A tryptophan near the C-terminal end of the target, carbon monoxide dehydrogenase subunit G, is the most distinctive residue of this site. Around it lie small alanines, larger aliphatic side chains, lysines and several glutamates. The binder is a 70-residue helical miniprotein that meets this surface with its first and third helices.

Target sequence: MQMSDARDIKADRATVWAALLSPEVLKECVPGAQEVTGTPEDGFEATVVQKVGPVKATFKGMVKVSNIVEMQSLTLTGEGKGGAAGYAKGGANVRLEDSETGTRLSYDVEASVGGKLAQLGSRLVDGFAKKMADQFFARLEEVLEGPSEDDPEPEAEKKGWLKRLIS

Starting binder: SAEAEELGSVIDQLDEAFERVRENRYSEAAIEDALRIARNLLRDSESPRIRRIIEIAQSRLERFLARARQ

Nothing here is measured: the structures are predicted, and every effect on binding is a computational judgement of the modelled interface. Each candidate is made from the best design so far, the incumbent, and compared with it.

## Candidate 1: E55Q

Binder E55, on helix 3, only grazes target T15 and A18. Is E55Q likely to gain or lose affinity?

Result: It is predicted to gain affinity, and becomes the incumbent. Q55 still touches the target only lightly, now at A14 too. Elsewhere, binder L14 meets target L162, while binder R60 and F64 reach target E157. Glutamine keeps glutamate's size without its charge, which may suit a site rich in acids.

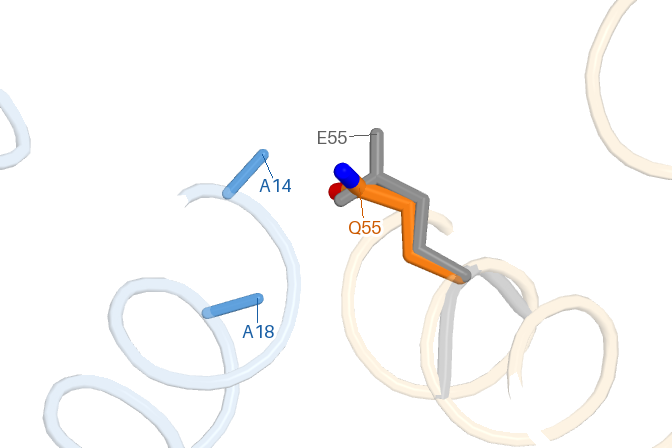
E55Q beside target A14 and A18, with the old side chain gray, the new one orange and target residues blue. Here and below, any dashes link polar atoms that lie close in one sampled model; only those that persist from model to model count as bonds in the text.

## Candidate 2: I11V + Q58R

On helix 1, binder I11 rests against target L162, K163 and I166. Binder Q58, on helix 3, has no lasting contact. Is I11V + Q58R a tighter or a looser binder than the incumbent?

Result: Tighter, by prediction, and both edits are kept. V11 holds the same three partners with one carbon fewer, R58 finds none, and binder F18 leaves target L162. The contacts do not explain the gain, and neither edit can claim it alone.

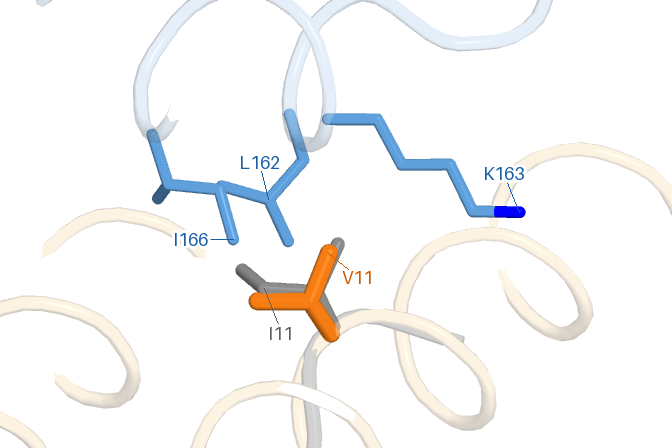
I11V with target L162, K163 and I166.

## Candidate 3: L14F + Y26L

Binder L14, on helix 1, lies against target L162, and binder loop residue Y26 brushes target E157. True or false: L14F + Y26L binds less tightly than the incumbent?

Result: False; predicted binding is roughly equal, and the incumbent stays. F14 keeps target L162, L26 meets target A156, and binder F18 picks up target E157. Position 14 seems to accept a larger hydrophobic group, with no evident benefit in this pairing.

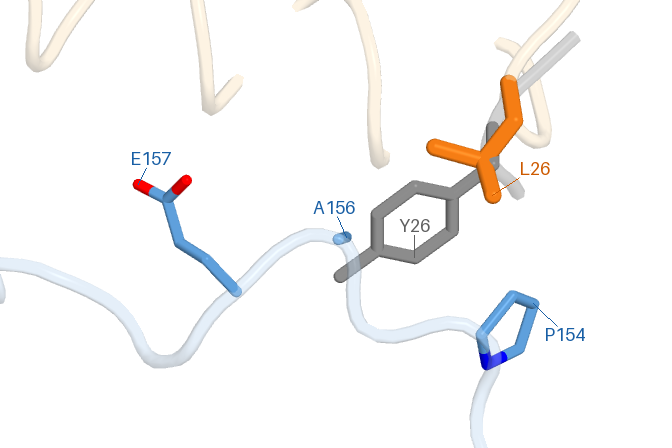
Y26L with target P154, A156 and E157.

## Candidate 4: Y26R

Binder Y26 has only its glancing contact with target E157. What does Y26R mean for binding?

Result: Predicted binding is essentially unaltered, so the edit is not kept. Arginine could pair with a nearby acid, but R26 finds no steady partner. This loop position probably lies too far toward the rim to matter much.

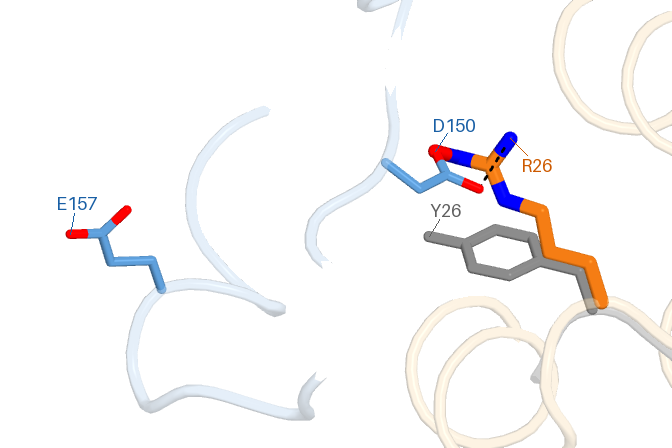
Y26R with target D150 and E157.

## Candidate 5: V11E + Y26F

Binder V11 sits against target L162, K163 and I166, while binder Y26 skims target E157. How does V11E + Y26F change affinity?

Result: It lowers predicted affinity, and the incumbent stands. E11 forms a salt bridge with target K163 but loses L162, and binder D12 loses its own bridge to that lysine. F26 touches target E155. Since position 26 has tolerated other changes, the likelier cost is a charge placed in a hydrophobic patch, where it merely replaces an existing ion pair.

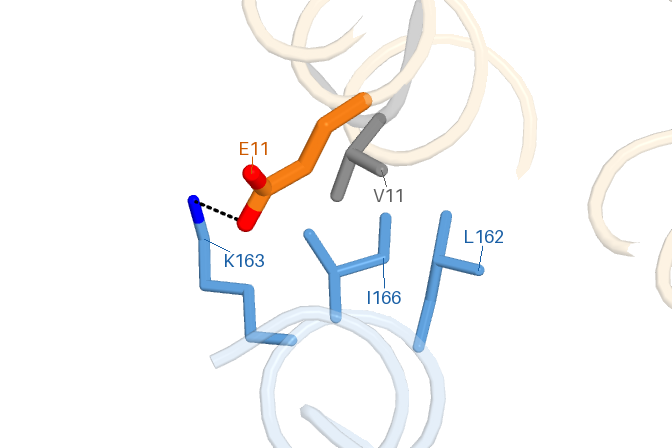
V11E with target L162, K163 and I166.

## Candidate 6: E19R + R52D

Binder E19, on helix 1, is in faint contact with target K159. Binder R52, on helix 3, lies across target A18, L21 and P40. Should E19R + R52D gain or lose affinity?

Result: It is predicted to lose a great deal, and is discarded. The model cannot place this binder with confidence, so there are no contacts to read. Short, acidic aspartate probably cannot cover the nonpolar surface that arginine's long chain does, and R19 may repel target K159. The two effects cannot be separated.

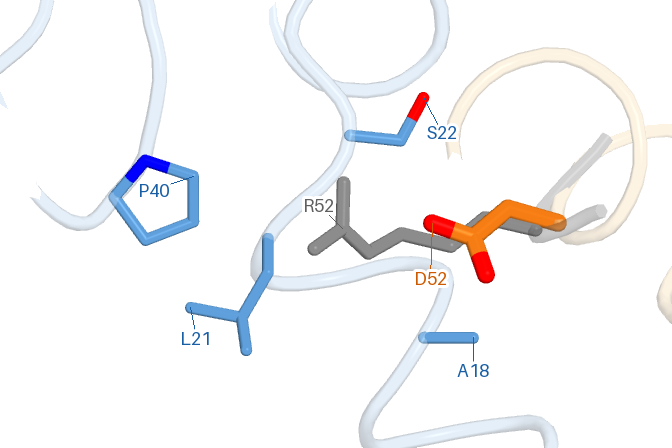
R52D with target A18, L21, S22 and P40.

## Candidate 7: D15Y + Q55M

Binder D15, on helix 1, leans on target K163. In the incumbent, binder Q55 hydrogen-bonds to the backbone of target A14. Does D15Y + Q55M bind more tightly or more loosely?

Result: More loosely in the model, so neither edit is kept. Y15 still touches target K163, and M55 settles against target A14 and A18. Methionine cannot replace the amide's hydrogen bond, and tyrosine removes a negative charge beside a lysine. Either could outweigh the added packing.

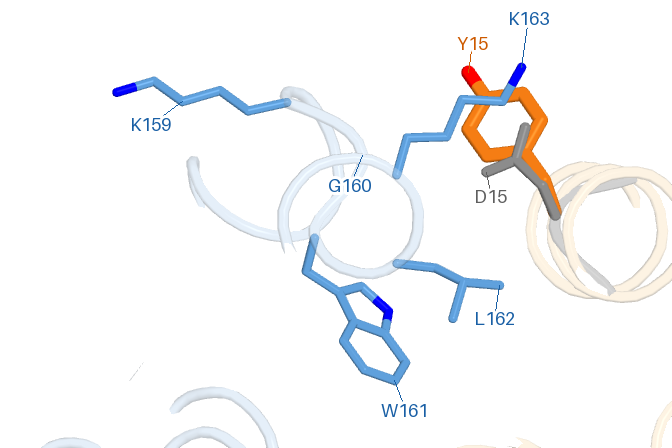
D15Y with target K159, G160, W161, L162 and K163.

## Candidate 8: R67H

Near the end of helix 3, binder R67 forms a salt bridge with target E149. True or false: R67H weakens binding?

Result: False; computed binding is about the same, and the incumbent remains. H67 has no steady contact, while binder E19 gains a bridge to target K159. The original ion pair may be worth little at this edge of the site, or the new one may compensate.

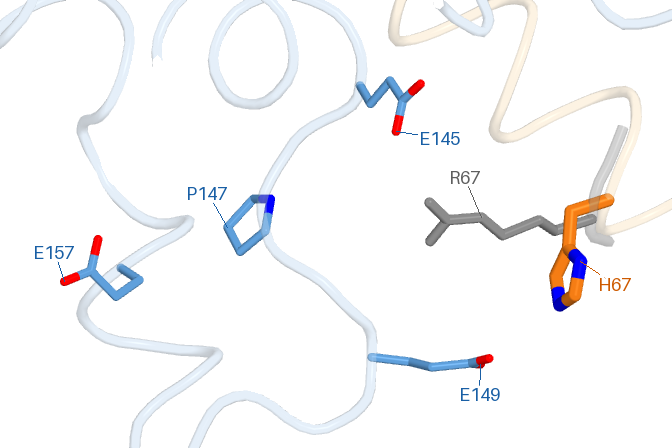
R67H with target E145, P147, E149 and E157.

## Candidate 9: A34G + F64Y

Binder A34, on helix 2, makes no regular contact with the target. Binder F64, on helix 3, rests on target E157. What is the consequence of A34G + F64Y for binding?

Result: Predicted binding is enhanced, and this candidate becomes the incumbent. Y64 hydrogen-bonds to target E157, while G34 remains out of contact. A hydroxyl gives a carboxylate a partner that a bare ring lacks, which is a plausible reason, although F64Y is not tested alone.

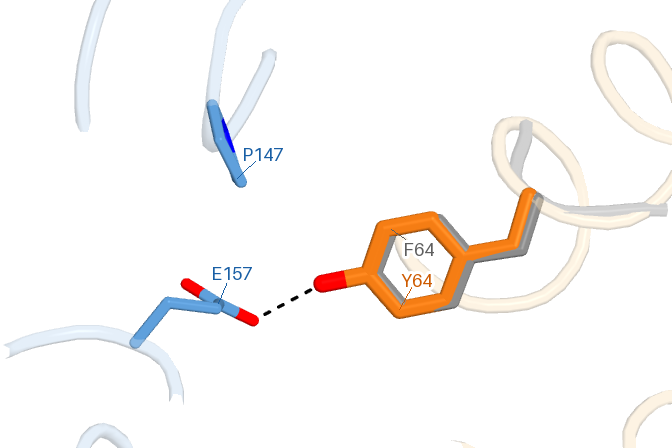
F64Y with target P147 and E157.

## Candidate 10: V11L + Q55R

Binder V11 contacts target L162, K163 and I166. Binder Q55 lies against target A14 and T15, hydrogen-bonding to the A14 backbone. How does V11L + Q55R affect affinity?

Result: Predicted affinity falls sharply, and both edits are dropped. L11 keeps all three partners, but R55 loses the hydrogen bond and only skims target T15. Arginine may be too long for this close approach to the target helix, though a poorer fit of leucine cannot be excluded.

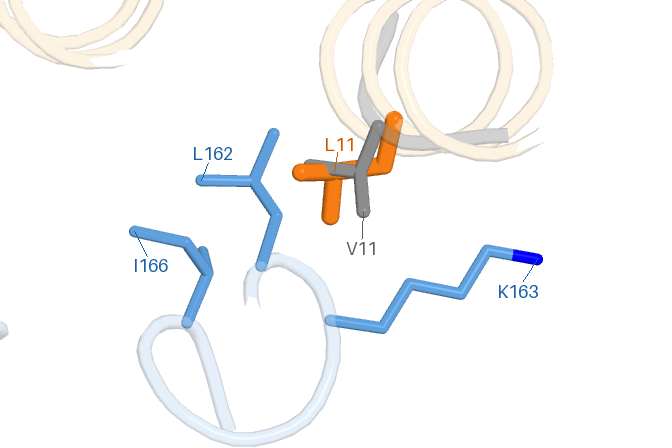
V11L with target L162, K163 and I166.

## Candidate 11: R49S

Binder R49, early in helix 3, forms a salt bridge with target E24. Is R49S likely to gain or lose affinity?

Result: A large loss is predicted, and the incumbent stays. Serine is short and uncharged, and S49 makes no lasting contact. With only one edit involved, the bridge to target E24 looks like an anchor, unlike the one given up in R67H.

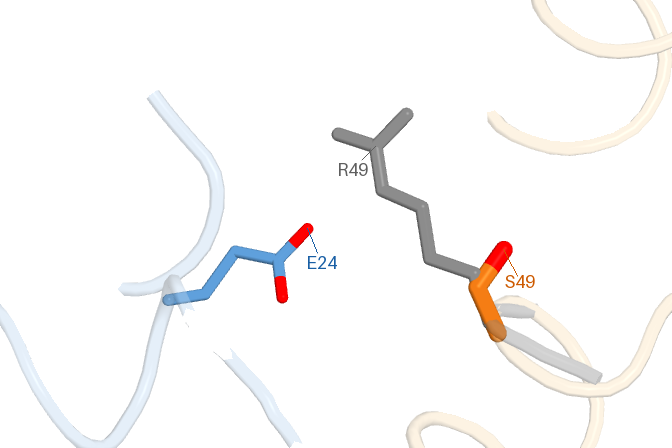
R49S with target E24.

## Candidate 12: R22W + S59T

Binder R22, on helix 1, lightly touches target E157, K159 and G160. Binder S59, on helix 3, sits against target T15. Is R22W + S59T tighter or looser than the incumbent?

Result: Much looser, by prediction, so it is set aside. W22 only brushes target K158, while T59 touches target A11 and hydrogen-bonds to target T15. Binder D15 shifts from target K163 to G160 and L162, and binder Y64 loses its bond to target E157. Added bulk at either position may disturb the seating of the helices, despite the new bond.

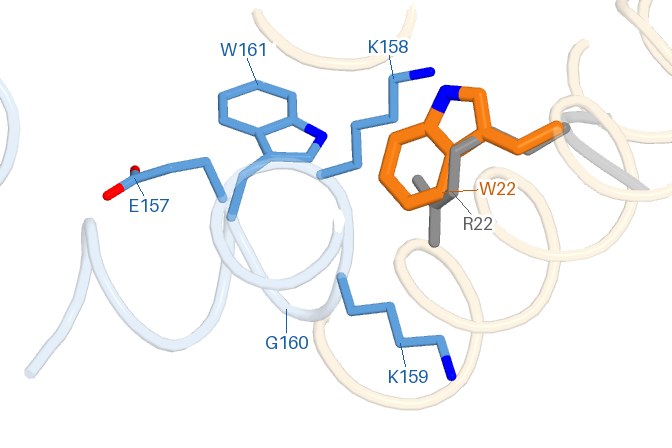
R22W with target E157, K158, K159, G160 and W161.

## Candidate 13: F18W + Q70N

Binder F18, on helix 1, lies against target W161, and the binder's terminal Q70 grazes target E149. True or false: F18W + Q70N binds less tightly?

Result: True, according to the model, and the incumbent holds. W18 touches target E157 as well as W161, and N70 has no steady partner. Because Q70 contributed so little contact, the likelier explanation is that a second bulky indole fits poorly beside the target's tryptophan.

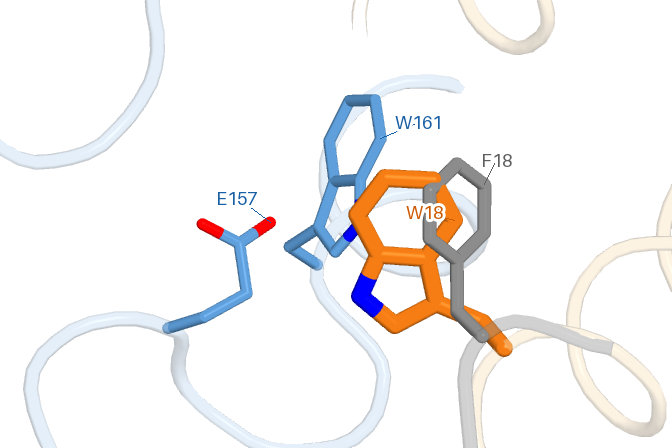
F18W with target E157 and W161.

## Candidate 14: R52Q

Binder R52 spans target A18, L21 and P40. What does R52Q do to binding?

Result: Predicted binding is greatly reduced, and arginine stays. Q52 keeps target A18 and L21 but exchanges P40 for S22. Binder Q55 also loses its bond to target A14 and its contact with T15. Together with the R52D candidate, this suggests that the position needs arginine's reach, its positive charge, or both.

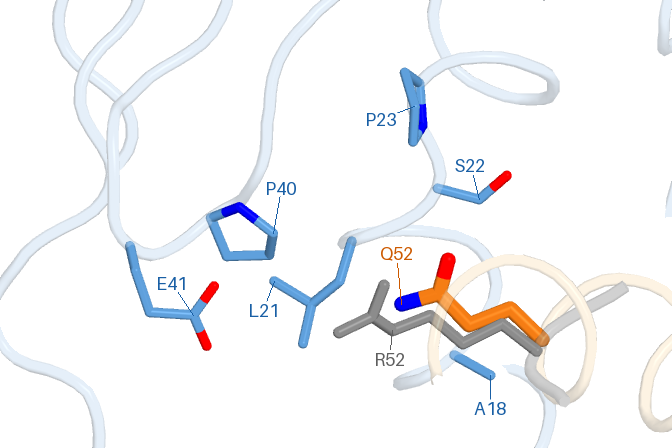
R52Q with target A18, L21, S22, P23, P40 and E41.

## Candidate 15: S45T + S59G

Binder S45, in a loop, has no stable contact, and binder S59 rests on target T15. How does S45T + S59G change affinity?

Result: It raises predicted affinity, and both edits are carried forward. T45 stays out of contact, and G59 hardly touches target T15. Binder I56 now reaches target A18, and binder R58 pairs with target D12 and hydrogen-bonds to T15, although binder Q55 loses its bond to target A14. Removing the side chain at 59 may let the helices sit closer, consistent with the setback seen with threonine, but neither edit is isolated.

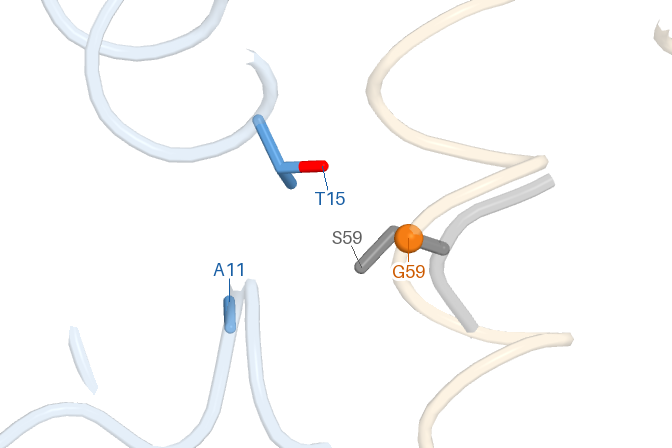
S59G with target A11 and T15.

## Candidate 16: E19A + Y26H + R58L

Binder E19 contacts target K159, and binder Y26 brushes target E157. Binder R58 has its salt bridge to target D12 and hydrogen bond to target T15. Will E19A + Y26H + R58L gain or lose affinity?

Result: It is predicted to gain, and becomes the incumbent. None of the three new side chains has a steady contact. Instead, binder Q55 bonds to target T15, binder I56 meets target W161, and binder R60 bonds to the backbone of target E142. The benefit may come from better seating of helix 3, but cannot be assigned to one edit.

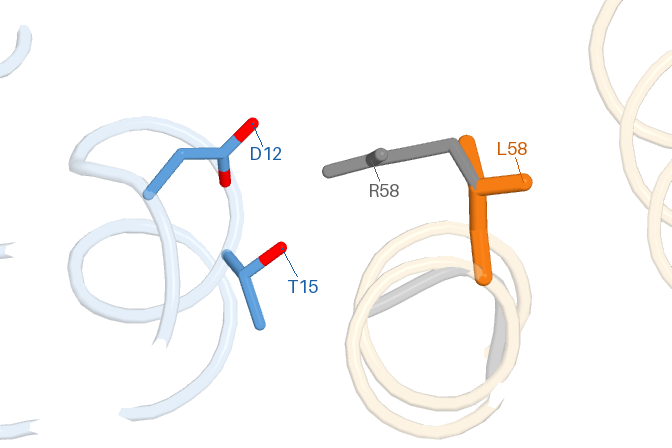
R58L with target D12 and T15.

## Candidate 17: F18I

Binder F18 rests against target W161. Is F18I a tighter or a looser binder?

Result: Neither; predicted affinity roughly matches the incumbent, which stays. I18 keeps the contact, and binder D15 adds hydrogen bonds to the backbone of target W161 and L162. The position appears to need a moderately sized hydrophobic group, with or without a ring.

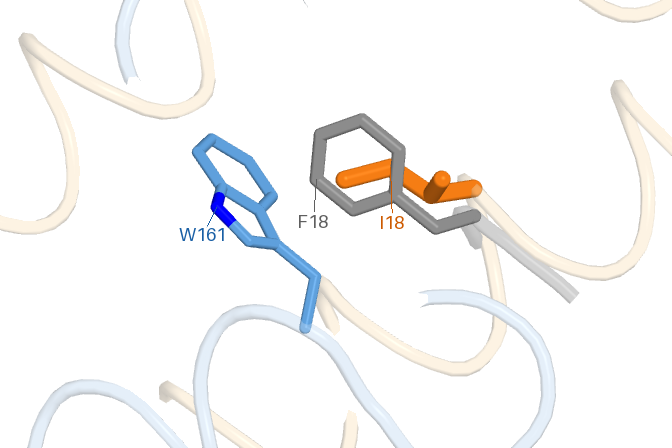
F18I with target W161.

## Candidate 18: I53Y

Binder I53, on helix 3, sits against target E24. True or false: I53Y binds less tightly than the incumbent?

Result: True in the prediction, and the edit is not kept. Y53 contacts target I166 instead. Binder R52 loses a hydrogen bond to the backbone of target L21, and binder I56 leaves target W161. The larger ring probably displaces its neighbours, a cost that a regained bond from binder Y64 to target E157 does not seem to repay.

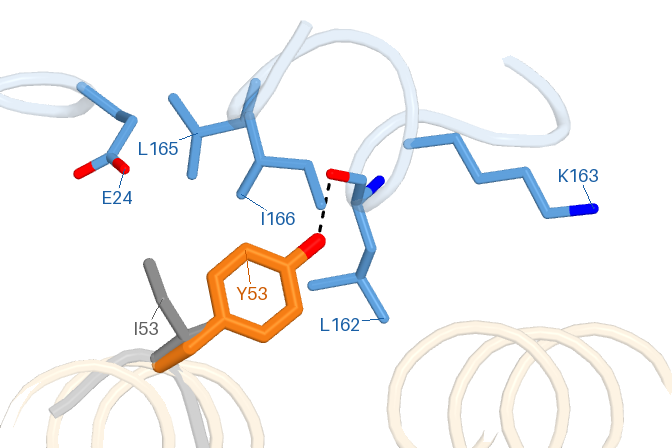
I53Y with target E24, L162, K163, L165 and I166.

## What the target wants

The best design overall is candidate 16, predicted to bind far better than the start, with a confidently modelled interface. It carries I11V + E19A + Y26H + A34G + S45T + E55Q + Q58L + S59G + F64Y.

Final binder: SAEAEELGSVVDQLDEAFARVRENRHSEAAIEDGLRIARNLLRDTESPRIRRIIQIALGRLERYLARARQ

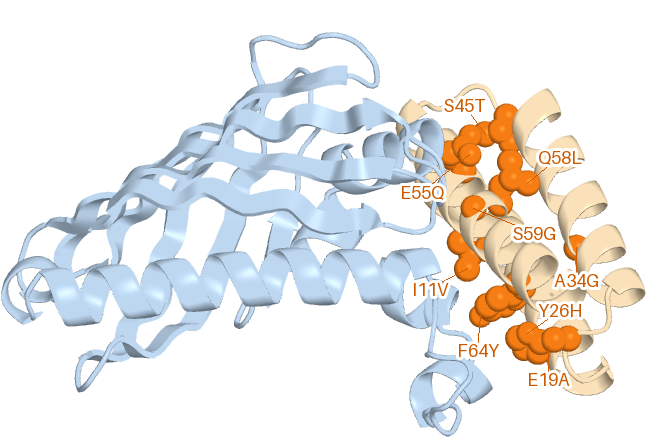
The final complex, with the target pale blue, the binder pale orange and side chains that differ from the start as orange spheres.

On helix 1, the predictions favor a hydrophobic face. Binder L7, V11, L14 and F18 cover target I166, L162 and W161, with binder D12 and D15 beside target K163. Valine suits position 11, and phenylalanine or isoleucine suits 18.

On helix 3, they most clearly favor two arginines: binder R49 paired with target E24, and binder R52 across target A18, L21 and P40. Compact isoleucine is preferred to tyrosine at 53, and neutral, polar glutamine suits 55, near target A14 and T15. Glycine at 59 and tyrosine at 64 come from improved pairs, so their support is less direct. Binder I56 and R60 both contact target W161 and binder R63 meets target E145, but these positions are never varied. Positions 26, 58 and 67 appear more forgiving.

The predictions argue against shortening R49 or R52 and against a large ring at 53. Less certainly, because the edits come in pairs, they disfavor charge at 11 or 55 and extra bulk at 18, 22 or 59. A new contact helps little if it unsettles those around it.